Side-chain replacements in a minibinder against a Roadblock/LAMTOR2 protein

The target is a Roadblock/LAMTOR2 domain-containing protein from Halolamina.

Target sequence: MSELDAEPIHTALADRLGTALRGVIVYDGTGIDHSLRADVADQYTEEAVRSFVDNSIVHQLDAPTVEESFELGSLEAVVRTFERSWVVRVADGPKRGCLFSVERDEDVTMAAVEDGIEIVQDVLPE

Starting binder sequence: SKAEREYKQARKDLYVVVKRILLDPPNVDIALAKEVTAEIKEIKKKYADNDDAQWLAQVTLNFLKYLLKKLKEKEAAQ

Here is the predicted structure of the unmutated complex.
Amino acid sequence: MSELDAEPIHTALADRLGTALRGVIVYDGTGIDHSLRADVADQYTEEAVRSFVDNSIVHQLDAPTVEESFELGSLEAVVRTFERSWVVRVADGPKRGCLFSVERDEDVTMAAVEDGIEIVQDVLPE
Amino acid sequence: SKAEREYKQARKDLYVVVKRILLDPPNVDIALAKEVTAEIKEIKKKYADNDDAQWLAQVTLNFLKYLLKKLKEKEAAQ
Repeated sequence: MSELDAEPIHTALADRLGTALRGVIVYDGTGIDHSLRADVADQYTEEAVRSFVDNSIVHQLDAPTVEESFELGSLEAVVRTFERSWVVRVADGPKRGCLFSVERDEDVTMAAVEDGIEIVQDVLPE
Repeated sequence: SKAEREYKQARKDLYVVVKRILLDPPNVDIALAKEVTAEIKEIKKKYADNDDAQWLAQVTLNFLKYLLKKLKEKEAAQ
């Protein structure tokens, strides 16, 4: 629990994404830690935050089938594009990963989101 | 390893069941969510000796629990 820390990842992502970064969630087995922009933190309960993690994991249950069928290598990240935000999951093992969310406004591009994926991959040790 | 193969199979088994929820969200109701929950519990029992599969099945059950809560709240508000 004490070693699961969203703050260093939040700091690194914020250097690239600025105020467009809505939040960061890290998970490791049953453990969760998060660092959310203040307005986002006011909007969601801890139960809802946990549900984001569960939902993201469940939506990727088919990854082994895709990896085996198309020989693309391991799935490293998934970007879900919503009307107002991108929600990104970067896997770091079977039970570990990071989610971050980015505002979709006129000043933020997919290039910034892809930079975010690389930042998380560089910070997460595995 | 045998554990890694079992975990991958558990993911496939879970996906087969849960895709009924994931691929058709507007048509998901309480009855379907309860049916899928029961099927996931059976999958969890199938892989009782695999810690990673147990974890994944439990994550999937937690997803269904939250979905059921939201579906019941929606029904009560109508």

All structures and changes in binding described here are computational predictions, not experimental observations.

1. With the replacement W55N, the binder is predicted to bind more weakly than the starting design, which remains the incumbent, the best design so far. In binder helix 3, W55 donates a hydrogen bond to the backbone of target G29 and rests against target G29, I57, P94 and K95. The variant has no reliable bound arrangement, so its contacts are unknown, but asparagine is probably too small to cover that patch.

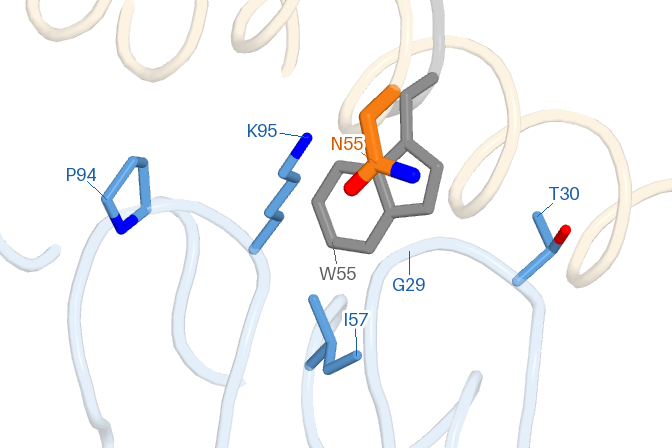
Binder W55N beside target G29, T30, I57, P94 and K95, with the old side chain gray, the new one orange and target residues blue. Throughout, dashed lines are the polar contacts of just the one model drawn; the text counts only contacts that most of the models share.

2. Y66R, also in helix 3, is expected to help. The tyrosine lies against target E47 and S51. Arginine keeps the S51 contact and forms salt bridges with target E47 and D54, so a positive charge seems to suit this acidic spot. Elsewhere, binder V18 shifts from target V58 to L61, while binder W55 and T60 lose their packing against target P94 and V58, respectively. This design becomes the incumbent.

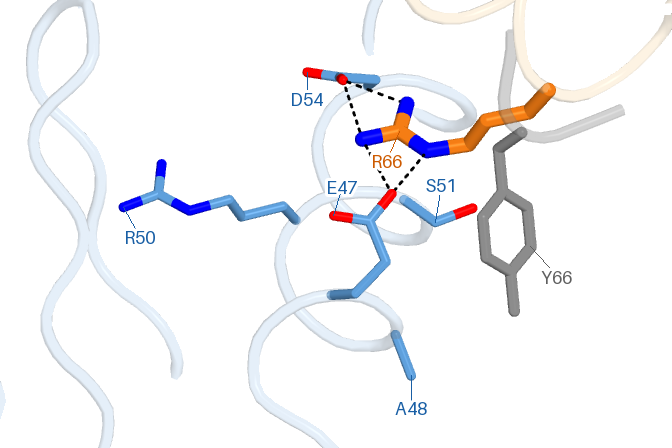
Binder Y66R with target E47, A48, R50, S51 and D54.

3. The W55V variant underperforms the incumbent in silico. Tryptophan here reaches target Y27, G29, I57 and K95, whereas valine touches only G29 and cannot make the hydrogen bond. Binder L14 also loses contact with target L61. Hydrophobic character alone is apparently no substitute for the broad indole ring, and W55 stays.

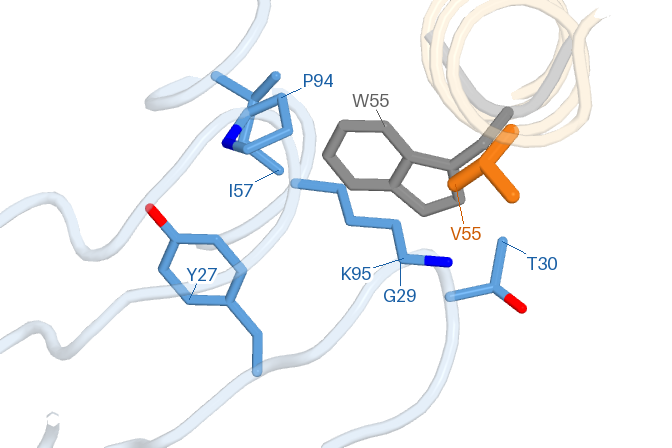
Binder W55V among target Y27, G29, I57, P94 and K95.

4. L22F, in helix 1, is predicted to bind worse and is not kept. Leucine and phenylalanine both sit against target V58 and H59, so the contacts do not explain the result. The larger, stiffer ring may simply fit the space less comfortably.

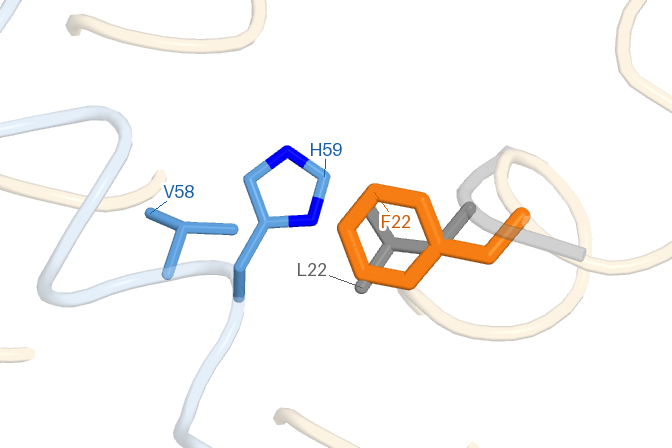
Binder L22F next to target V58 and H59.

5. V59T, in helix 3, leaves predicted binding about the same. Threonine meets target D54 and I57 just as valine does. The two side chains have nearly the same branched shape, which may be why trading a methyl group for a hydroxyl is tolerated. The incumbent keeps V59.

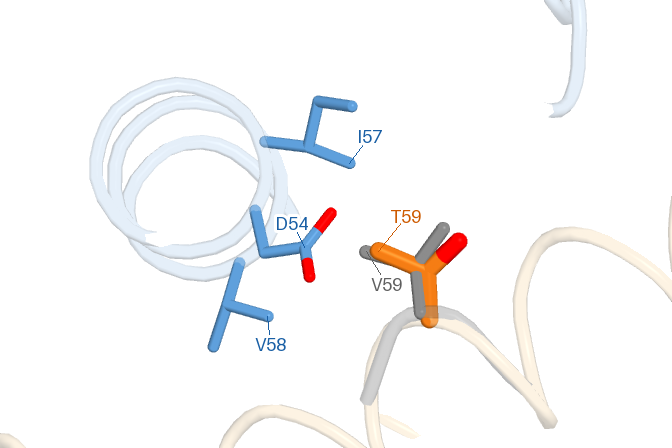
Binder V59T with target D54, I57 and V58.

6. T60Y is expected to hurt badly. In the incumbent, this helix 3 threonine only grazes target V58 and L61, and with tyrosine the binder cannot be placed on the target with confidence. A plausible reading is that there is too little room for a ring: a residue with few contacts is not necessarily free to grow. T60 is retained.

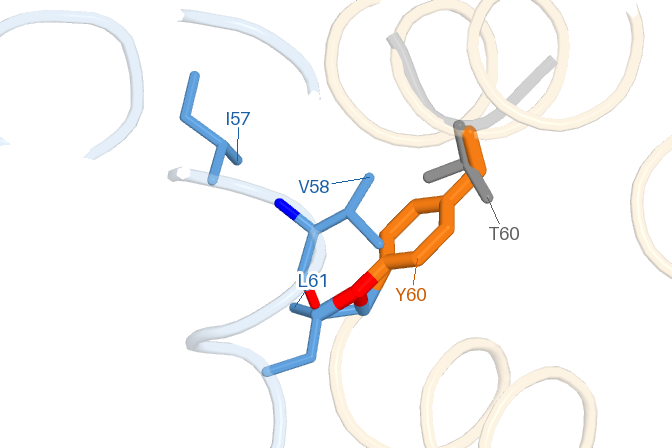
Binder T60Y near target I57, V58 and L61.

7. The V59S variant is expected to be a much weaker binder and is set aside. Valine lies against target D54 and I57, but the serine variant yields no trustworthy complex to compare. Since threonine is tolerated here, the hydroxyl is unlikely to be the main problem. The loss of branched bulk is the more likely cause.

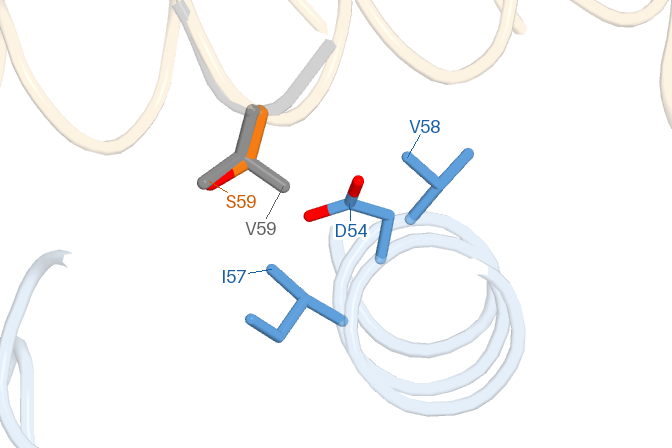
Binder V59S alongside target D54, I57 and V58.

8. With T60H, the design is predicted to bind more weakly. Histidine makes fuller contact with target V58 than threonine does, and the surrounding interface shifts. Binder R11 gains a salt bridge to target E67, binder Y15 a hydrogen bond to target D62, and binder F63 a contact with target H59. However, R11 loses its hydrogen bond to the backbone of target Q60, and binder L14 and V18 leave target L61. As with tyrosine, a ring here may disturb the overall fit, and T60 stays.

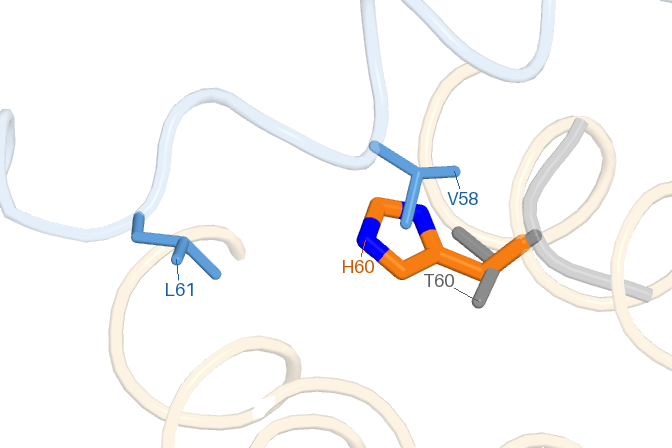
Binder T60H with target V58 and L61.

9. R11Q and Y15R, made together in helix 1, perform about as well as the incumbent in silico. Glutamine keeps the contacts of R11 with target L61 and P64, giving up the hydrogen bond to target Q60 but also removing a positive charge near target R89. Binder R15 touches target L61 and D62 as tyrosine does, and binder L22 loses target V58. The two replacements could each be neutral or could offset one another. The pair is not carried forward.

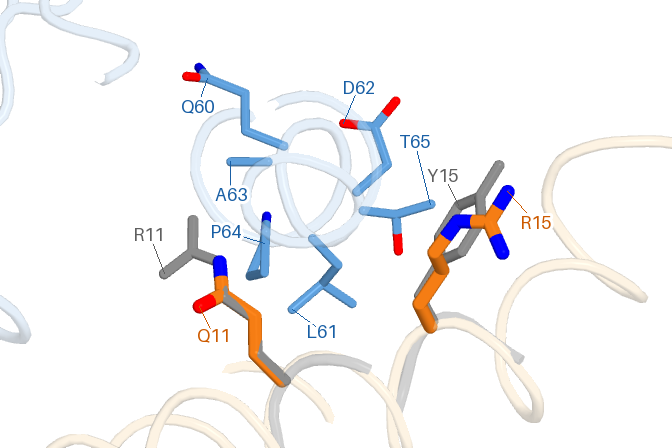
Binder R11Q and Y15R along the target stretch from Q60 to T65.

10. The L14A variant is predicted to bind more tightly and becomes the incumbent. At this helix 1 position, both leucine and alanine touch target L61, so the contacts offer no clear reason. Alanine favors helices and takes up less space, which might let the binder settle more easily around that target residue.

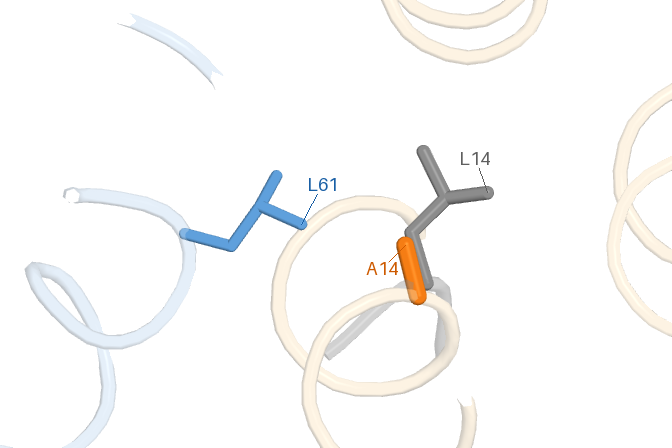
Binder L14A beside target L61.

11. F63L, in helix 3, underperforms by a wide margin in silico. The phenylalanine ring covers target N55 and V58, while the leucine variant has no dependable binding geometry. Leucine is also hydrophobic, but it is smaller and lacks a flat face, suggesting that this site favors a broad aromatic surface. The replacement is dropped.

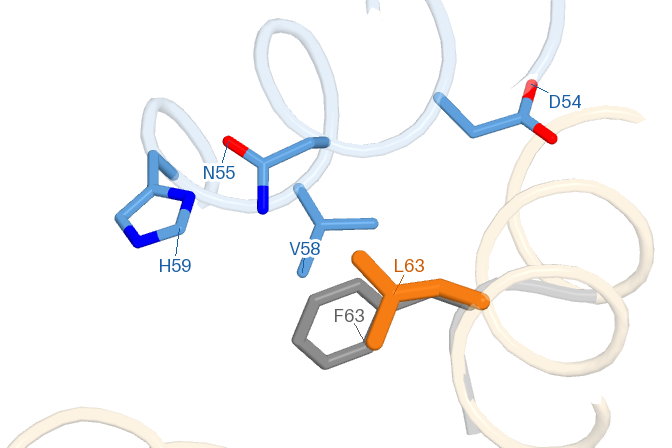
Binder F63L with target D54, N55, V58 and H59.

12. R66Y, which restores the starting residue, is predicted to bind far worse. Tyrosine again rests on target E47 and S51, but both of the arginine's salt bridges disappear. Binder K69 pairs with target E47 and binder W55 picks up target P94, while binder D52 loses its packing against target K95. Those gains apparently cannot replace one charged group that reaches both target E47 and D54, and R66 stays.

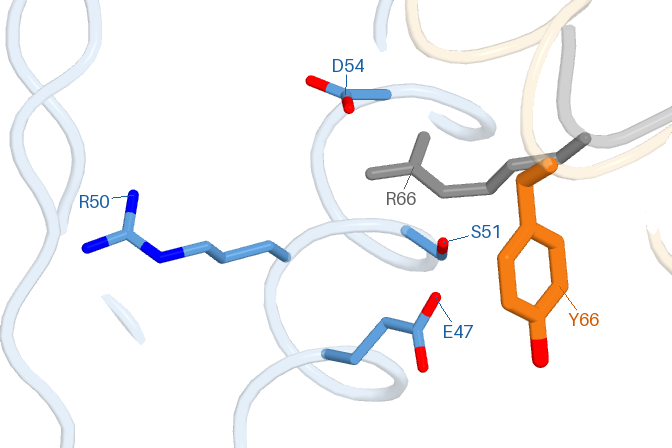
Binder R66Y near target E47, R50, S51 and D54.

13. R66F is expected to hurt severely and is not kept. Phenylalanine touches only target S51, with no charge to offer target E47 or D54. Binder K69 again pairs with target E47, and binder R11 is no longer close to target R89, yet neither change rescues the design. Both aromatic residues point to the arginine's salt bridges as the likely source of its advantage.

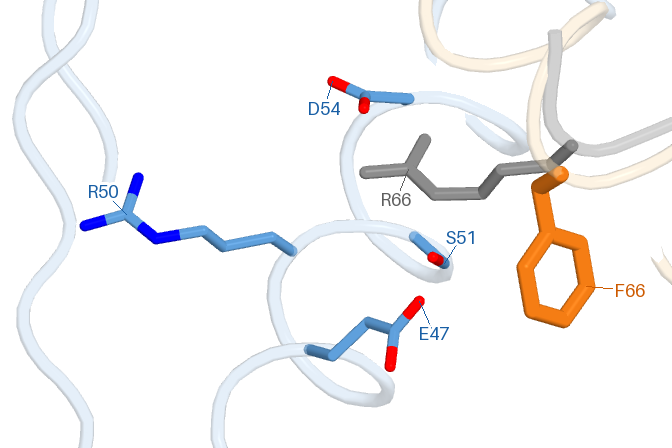
Binder R66F with target E47, R50, S51 and D54.

14. W55N, now made on the incumbent carrying Y66R and L14A, is predicted to bind much more weakly. Asparagine retains only the contact with target K95, losing the packing against target G29 and I57 and the backbone hydrogen bond. Binder D52 also stops packing against target K95. Asparagine can donate a hydrogen bond, but it seems too short to make this one, and W55 remains.

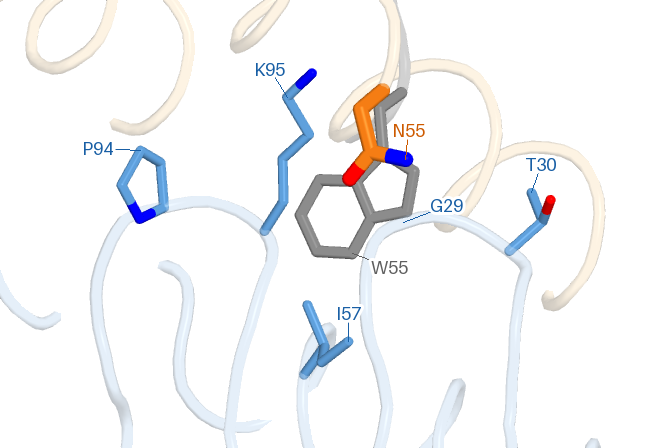
Binder W55N among target G29, T30, I57, P94 and K95.

15. The K12N variant is expected to be a weaker binder. From helix 1, lysine lies along target P64 and forms a salt bridge with target E68, whereas asparagine merely brushes target T65. Binder Y7 and R11 also lose hydrogen bonds to the backbones of target P94 and Q60, respectively, although binder W55 gains contact with P94. Both reach and charge probably matter, and K12 is kept.

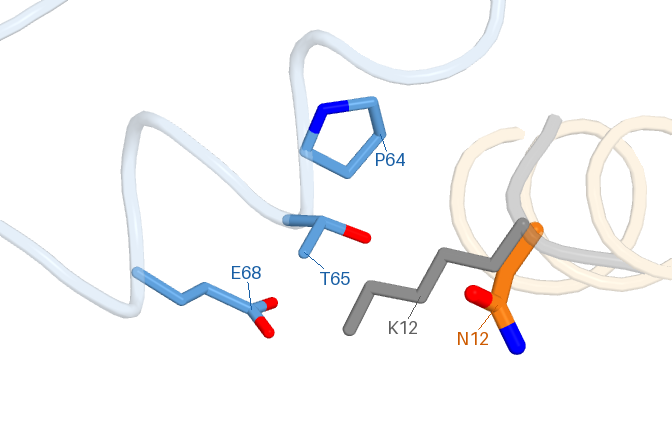
Binder K12N beside target P64, T65 and E68.

16. Together, K8T in helix 1 and F63W in helix 3 outperform the incumbent in silico, and both are carried forward. Threonine settles against target P64, which lysine hardly reaches, and tryptophan covers target N55 and V58 with a larger ring system than phenylalanine. Binder R11 loses both its hydrogen bond to target Q60 and its proximity to target R89, and binder V18 leaves target L61. Better packing at either replaced position could explain the gain, but this trial cannot separate them.

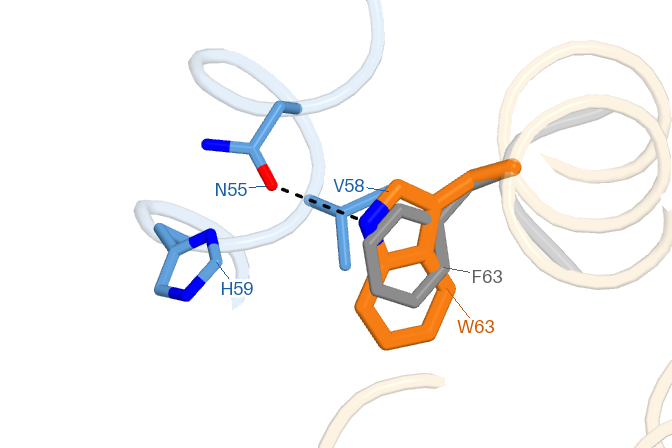
Binder F63W with target N55, V58 and H59.

17. With R11Q alone, the design is predicted to bind better and becomes the incumbent. Both side chains touch target L61 and P64, and binder W55 gains contact with target P94. The arginine has already lost its hydrogen bond to target Q60, so a neutral residue may now supply the same packing at little cost. The unchanged outcome in trial 9 could reflect either the accompanying Y15R or the different background.

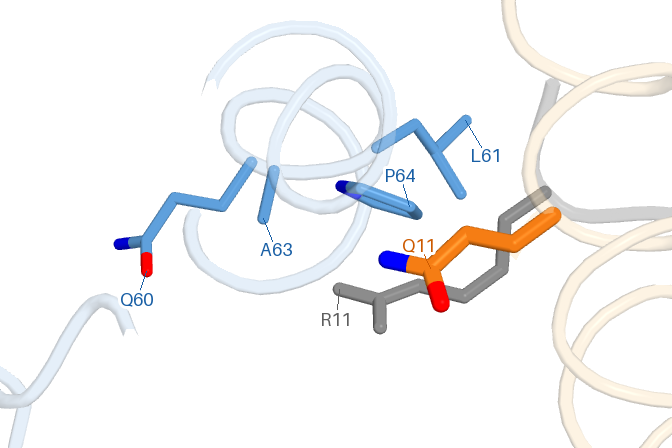
Binder R11Q near target Q60, L61, A63 and P64.

The best design overall carries K8T, R11Q, L14A, F63W and Y66R. It is predicted to bind far more tightly than the starting design, and its interface is modelled with confidence.

Final binder sequence: SKAEREYTQAQKDAYVVVKRILLDPPNVDIALAKEVTAEIKEIKKKYADNDDAQWLAQVTLNWLKRLLKKLKEKEAAQ

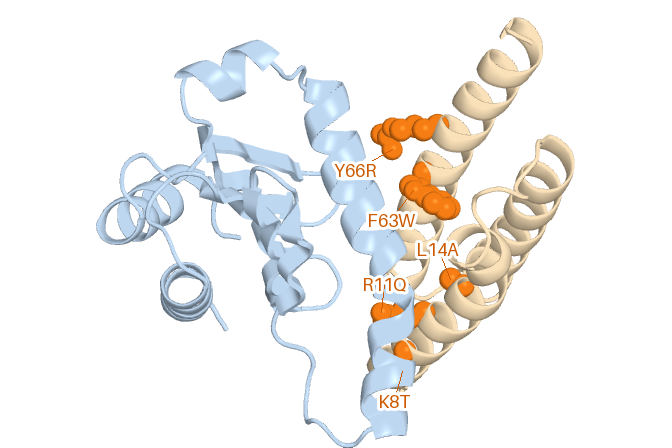
The whole final complex, with the target pale blue, the binder pale orange and side chains that differ from the start as orange spheres.

The predictions favor a binder that covers the target's hydrophobic I57, V58, L61 and P64 with two helices and pairs with the charged residues around them. On binder helix 3, they favor tryptophan at 55, to span target G29, I57, P94 and K95 and bond to the G29 backbone, and arginine at 66, to bridge target E47 and D54. Between these, binder position 59 suits a small branched residue, valine or threonine, and 63 a large aromatic one. Binder D52 pairs with target K95 and binder L56 rests on target L61, though neither is varied.

On binder helix 1, the predictions favor lysine at 12 for target E68, alanine at 14 against target L61, and leucine at 22 against target V58 and H59. Glutamine at binder position 11 is expected to help in the final background, while threonine at 8 and tryptophan at 63 are supported only as a pair.

The binder changes they disfavor are smaller side chains at 55 or 63, serine at 59, rings at 60, phenylalanine at 22, and neutral residues in place of the long, positively charged ones at 12 and 66.